Student: What surface does the binder cover on this target, an SDR family oxidoreductase from an Actinomycetes bacterium?

The target sequence: MTTVIRQRPCNSLDDISRQLREAFLALRQAIATESPVVIVVSAPDLLGQDSLEGAALATGLVGLMRAATFEGSSKGWHVNVLAVNPEEEPAAEMIEIASQHGSLKGQILNLSSGQFGKIVP

The starting minibinder: MLFFIVQTIIYNVGKLYLPNSDEKSLWDIVRENIEAFDSALKDKKPDSLSPEELDKALKIIEKFLRELREKIKKN

Tutor: A largely hydrophobic, helical face with charged residues around its rim. The binder meets it with its first and third helices and a loop. All structures and binding outcomes here are computed, not measured. Each round edits the best design so far, the parent.

Student: What comes of glutamine in place of Leu58, in the binder's third helix?

Tutor: It is predicted to impair binding. Leucine rests against the target's Ser17 and Leu20, a spot that probably suits a polar amide poorly. The variant has no reliable pose to inspect, and the parent stays.

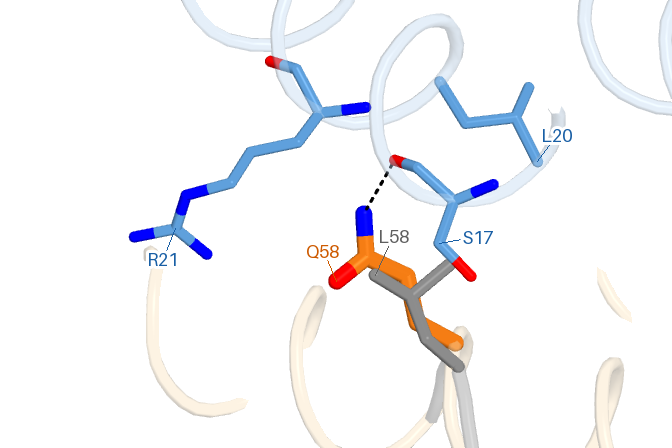
Glutamine in place of Leu58 near the target's Ser17, Leu20 and Arg21, with old side chains gray, new ones orange and target residues blue throughout the close-ups. Only one of the repeated predictions is pictured each time, with dashes for its possible hydrogen bonds; the text counts only contacts that most of the models share.

Student: And tyrosine in place of Ile5, alanine in place of Val13 and methionine in place of Arg66?

Tutor: Computed binding falls sharply, so all are dropped. The original residues touch the target's Leu64, Ala56 and Leu13, respectively. Tyrosine may crowd the interface, but with several edits and an uncertain pose, the cause is unresolved.

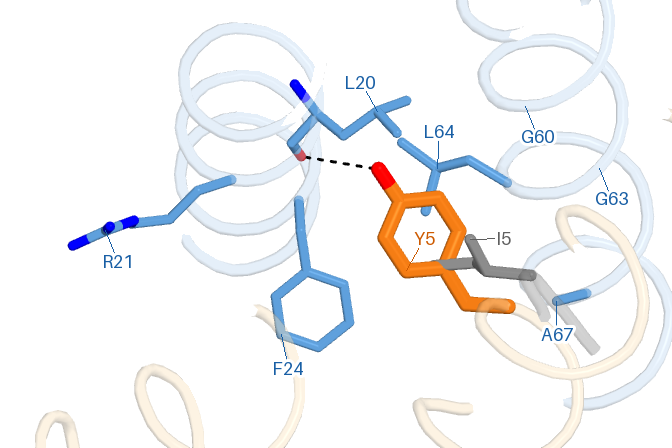
Tyrosine in place of Ile5, near the target's Gly60, Gly63 and Leu64.

Student: Valine in place of Leu65, in the third helix?

Tutor: Predicted binding holds level, and the parent stands. Valine keeps the target's Leu13 and Leu52 and trades Ala56 for Ile16, so a smaller hydrophobic residue seems adequate.

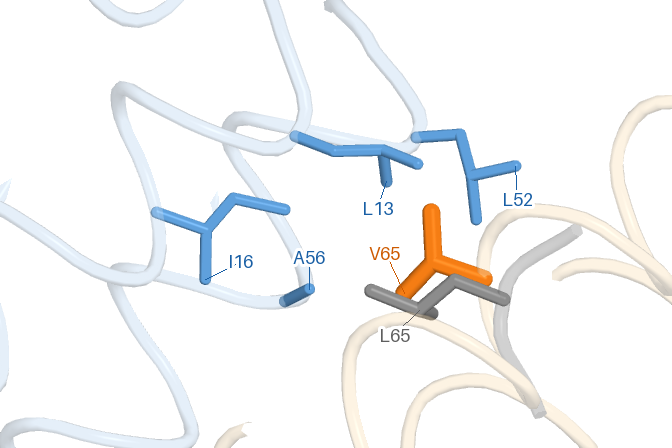
Valine in place of Leu65, with the target's Leu13, Ile16, Leu52 and Ala56.

Student: Tryptophan in place of Phe4, in the first helix?

Tutor: It is predicted to be harmless, but isn't kept. The larger ring still lies against the target's Arg66 and Ala67 while losing Phe70.

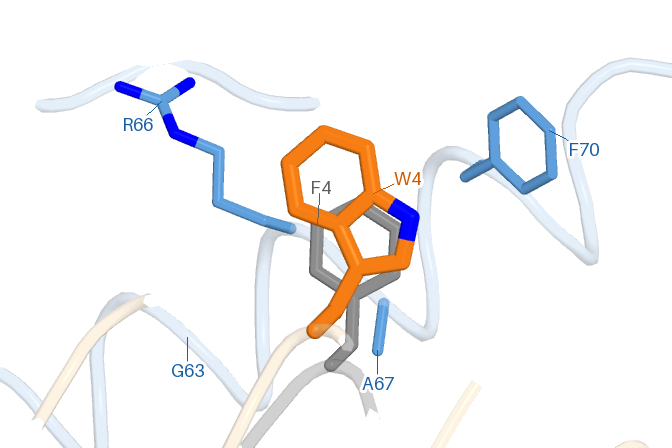
Tryptophan in place of Phe4, with the target's Arg66, Ala67 and Phe70.

Student: Phenylalanine in place of Leu54, in the third helix?

Tutor: That is predicted to boost binding greatly, and it makes the new parent. Leucine contacts the target's Arg21; phenylalanine also reaches Leu20 and Phe24. Its broad ring probably fills a hydrophobic space that leucine leaves open.

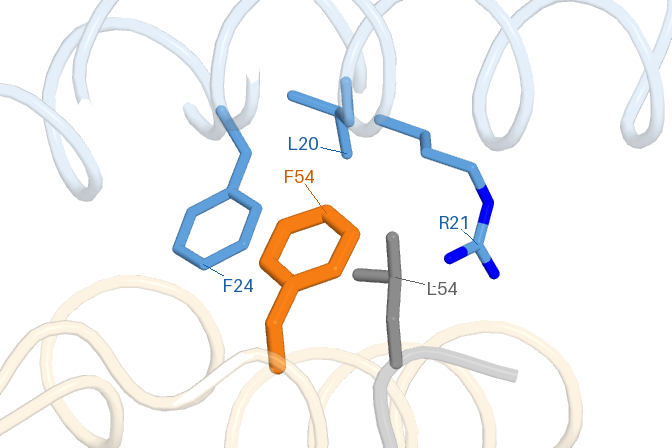
Phenylalanine in place of Leu54, with the target's Leu20, Arg21 and Phe24.

Student: Valine in place of Ile5, in the first helix?

Tutor: Predicted binding is stronger, and valine is carried forward. Both residues touch the target's Gly63 and Leu64, so the contacts don't explain the gain. Perhaps a shorter side chain lets the helices settle closer.

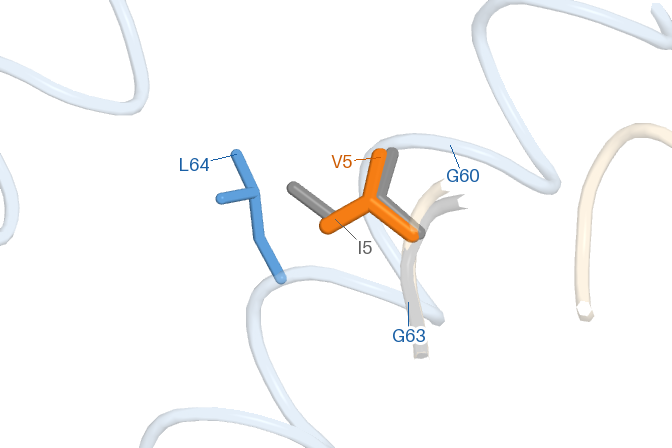
Valine in place of Ile5, with the target's Gly60, Gly63 and Leu64.

Student: Phenylalanine in place of Tyr17, tyrosine in place of Asn33 and arginine in place of Glu62?

Tutor: Together they are predicted to diminish binding severely, and the parent stays. Phe17 loses tyrosine's hydrogen bonds to the backbone of the target's Ser51 and Leu52. Arg62 gains a salt bridge to the target's Asp14, and position 33 makes no lasting contact either way. This round can't separate their effects.

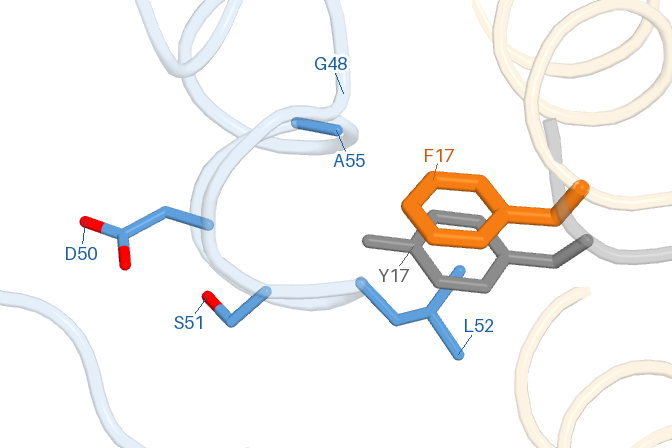
Phenylalanine in place of Tyr17, with the target's Gly48, Ser51, Leu52 and Ala55.

Student: Histidine in place of the binder's Arg66?

Tutor: Computed binding hardly moves, so arginine stays. Histidine only grazes the target's Leu13, suggesting that arginine's packing there matters little.

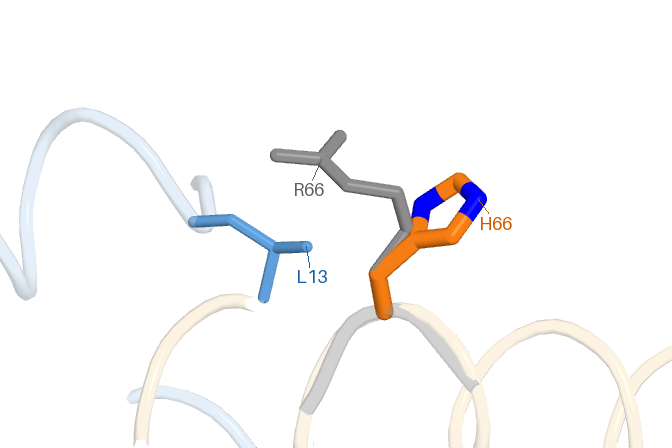
Histidine in place of Arg66, beside the target's Leu13.

Student: Methionine in place of Leu16, isoleucine in place of Pro46 and arginine in place of Glu62?

Tutor: The set is predicted to improve binding and becomes the parent. Met16 adds the target's Leu46 to its contacts with Leu47 and Gly48. In the binder's loop, Ile46 reaches the target's Ala67 and Glu71, and its backbone hydrogen-bonds to Glu71, which proline, lacking an amide hydrogen, cannot do. Arg62 trades a hydrogen bond to the target's Ser17 for one to Leu13's backbone and a salt bridge with Asp14. Any of these could contribute.

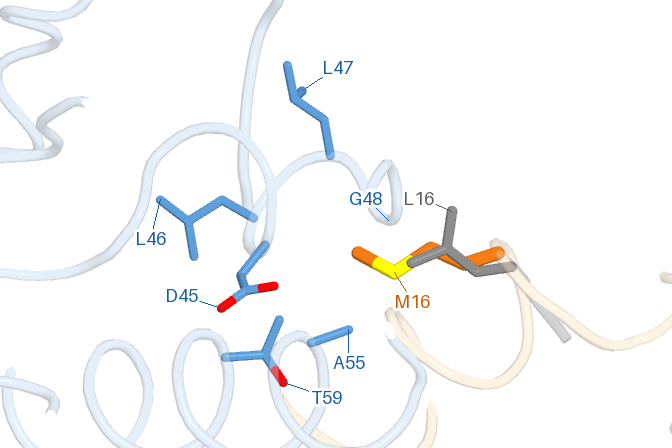
Methionine in place of Leu16, with the target's Leu46, Leu47 and Gly48.

Student: Serine in place of Asp47, in that loop?

Tutor: Predicted binding is much the same, and the edit is left behind. Aspartate skims the target's Arg28 and Lys75. Serine hydrogen-bonds to its Glu71, but the binder's Met1 and Ile46 lose contacts there, possibly cancelling the gain.

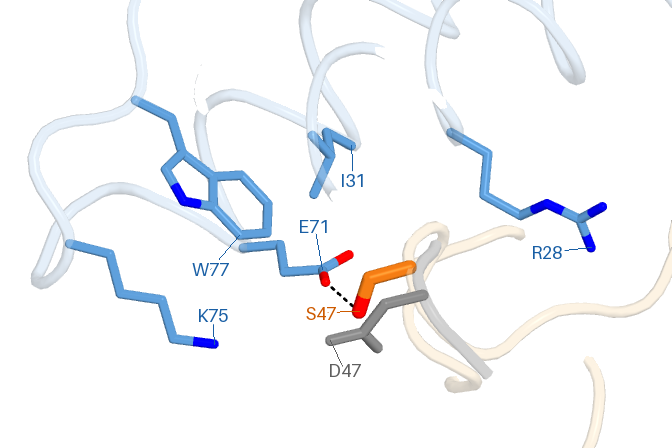
Serine in place of Asp47, with the target's Arg28, Glu71 and Lys75.

Student: Phenylalanine in place of Tyr17 by itself?

Tutor: It is predicted to be harmless, though tyrosine stays. The hydrogen bonds go, but the ring still covers the target's Leu52 and adds Ala55. The hydroxyl looks dispensable, so the earlier drop may involve Tyr33 or that particular combination.

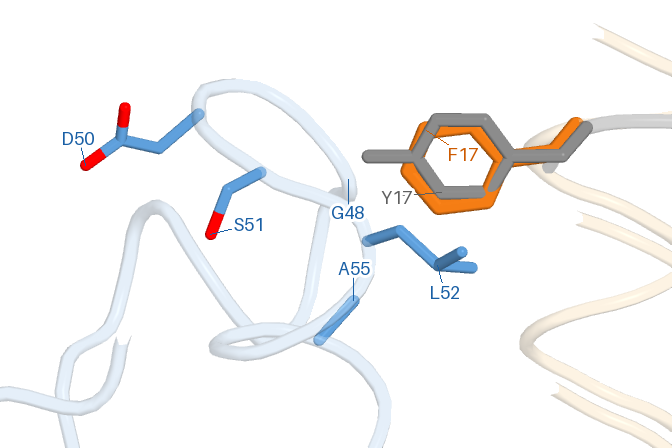
Phenylalanine in place of Tyr17, with the target's Ser51, Leu52 and Ala55.

Student: Methionine in place of Phe4, isoleucine in place of Leu65 and alanine in place of Arg69?

Tutor: Computed binding is essentially unchanged, as is the parent. Met4 and Ile65 preserve their predecessors' contacts. Ala69 gives up a salt bridge with the target's Glu53, which seems expendable in this combination.

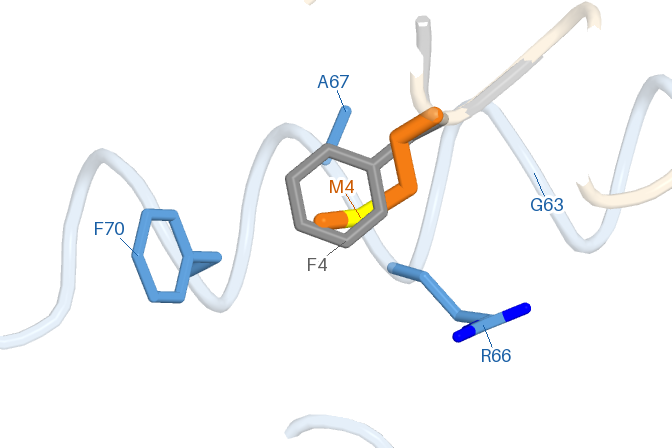
Methionine in place of Phe4, with the target's Arg66, Ala67 and Phe70.

Student: Lysine in place of Arg69, in the third helix?

Tutor: That is predicted to be neutral, and isn't adopted. Still positively charged, lysine pairs with the target's Glu53 while leaning on Leu52 instead of Leu13.

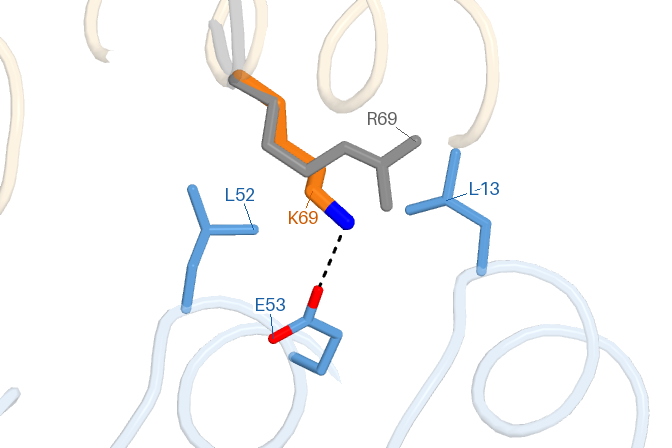
Lysine in place of Arg69, with the target's Leu13, Leu52 and Glu53.

Student: Proline in place of Lys44, in the loop?

Tutor: Predicted binding is far weaker, so lysine stays. It merely brushes the target's Glu71, and proline has no lasting contact. Yet the binder's distant Phe4 and Thr8 lose the target's Arg66, suggesting that proline's rigid backbone reshapes the loop and shifts the binder.

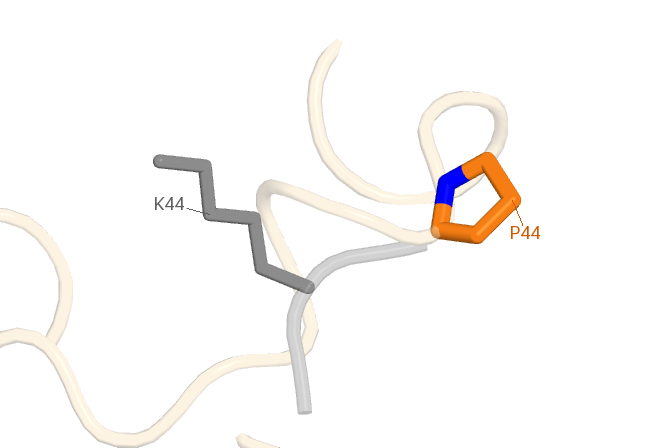
Proline in place of Lys44, with the old binder overlaid on the new pose and no target residue near enough to draw.

Student: Tryptophan in place of Met1, tyrosine in place of Asp55 and tryptophan in place of Arg62?

Tutor: Computed binding goes down steeply, and none is kept. Trp1 gains packing around the target's Phe24 and Leu64 but loses a backbone hydrogen bond to Glu71. The other edits remove salt bridges to the target's Arg21 and Asp14. Lost charge pairing and added bulk are both plausible causes.

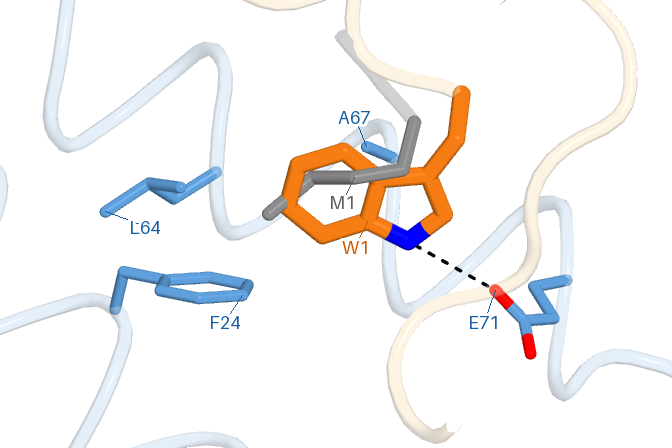
Tryptophan in place of Met1, with the target's Phe24, Leu64, Ala67 and Glu71.

Student: Serine in place of Met1, at the binder's tip?

Tutor: It is predicted to be harmless, and the parent stands. The hydrogen bond to the target's Glu71 survives, since it uses the binder's backbone.

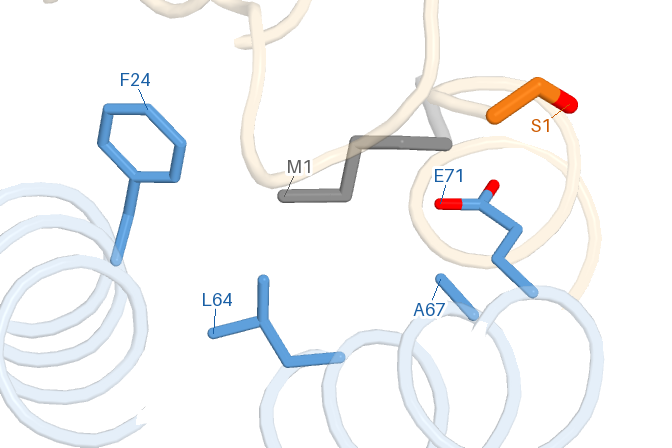
Serine in place of Met1, near the target's Phe24, Leu64, Ala67 and Glu71.

Student: Isoleucine in place of Met1?

Tutor: This is predicted to be harmful and is dropped. Isoleucine keeps that bond and adds packing against the target's Phe24, Leu64 and Ala67, so the contacts don't explain the loss. Touching more of the target needn't mean fitting it better.

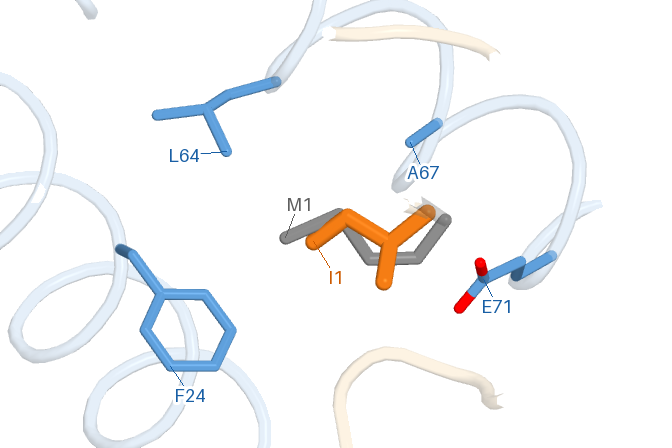
Isoleucine in place of Met1, with the target's Phe24, Leu64, Ala67 and Glu71.

Student: Threonine in place of Asn12, aspartate in place of Leu58 and isoleucine in place of Leu65?

Tutor: Computed binding goes down, leaving the parent in place. Thr12 sits more firmly on the target's Thr59, and Ile65 keeps leucine's contacts. Asp58 hydrogen-bonds to the target's Ser17 but abandons Leu20 and Arg21. Given the glutamine result, it is the likeliest cause, though not isolated.

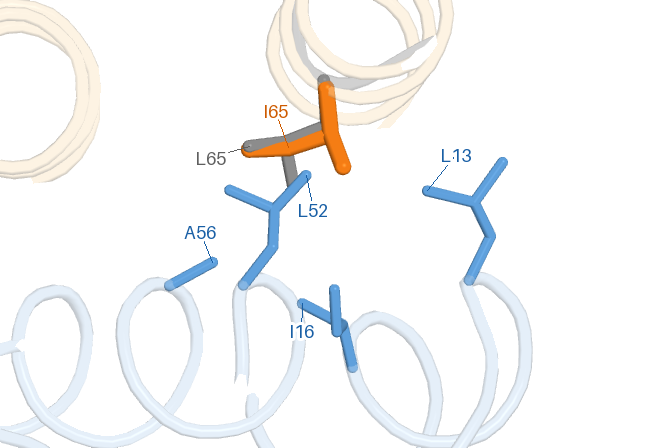
Isoleucine in place of Leu65, with the target's Leu13, Ile16, Leu52 and Ala56.

Student: Glutamine in place of Leu49, alanine in place of Leu65 and glutamate in place of Leu68?

Tutor: These are predicted to impair binding greatly and are discarded. No dependable pose emerges. In the parent, Leu49 covers the target's Phe24, Leu65 covers Leu13, Leu52 and Ala56, and Leu68 grazes Leu52. Removing so much hydrophobic surface could undermine the interface or the binder's fold.

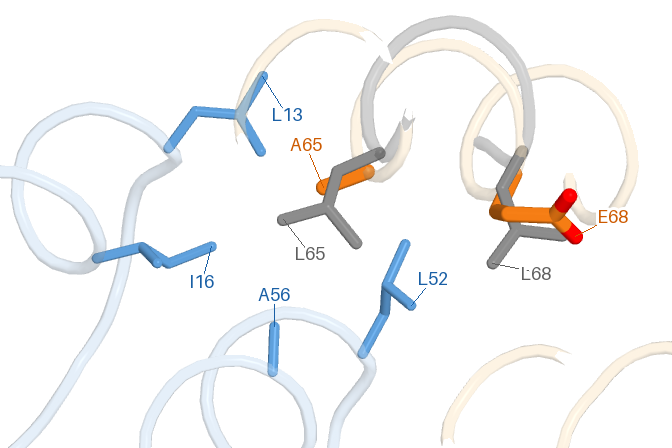
Alanine in place of Leu65 and glutamate in place of Leu68, near the target's Leu13, Ile16, Leu52 and Ala56.

Student: Which design comes out best?

Tutor: The one carrying Val5, Met16, Ile46, Phe54 and Arg62. Its modelled interface is confident, and its predicted binding is far stronger than the starting design's.

Its sequence: MLFFVVQTIIYNVGKMYLPNSDEKSLWDIVRENIEAFDSALKDKKIDSLSPEEFDKALKIIRKFLRELREKIKKN

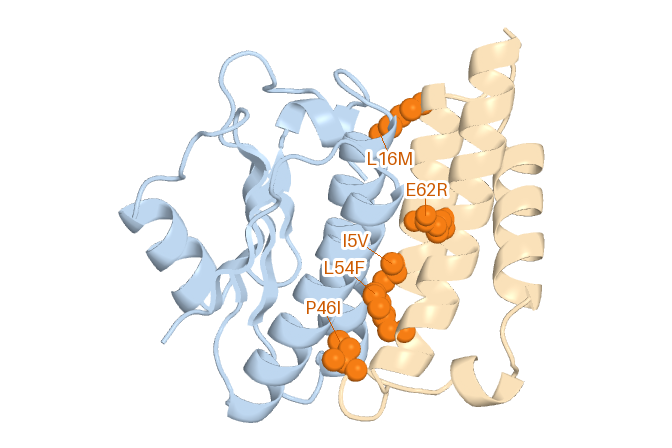
The final complex, with the target pale blue, the binder pale orange and side chains that differ from the start as orange spheres.

Student: So what does this target want from a binder?

Tutor: The predictions favor well-fitted hydrophobic side chains: phenylalanine at binder position 54 against the target's Leu20, Arg21 and Phe24, leucine beside it at 58, and compact valine at 5 against the target's Leu64. Binder positions 4 and 65 accept several hydrophobic shapes, and 17 takes either ring tried.

Met16, Ile46 and Arg62 are favored as a group. The binder's Asp55 and Arg62 complement the target's Arg21 and Asp14, though neither salt bridge is tested alone, while binder positions 66 and 69 are forgiving. The predictions argue against polar residues at 58, proline at 44, isoleucine at 1, and stripping out the leucines at 49, 65 and 68 together.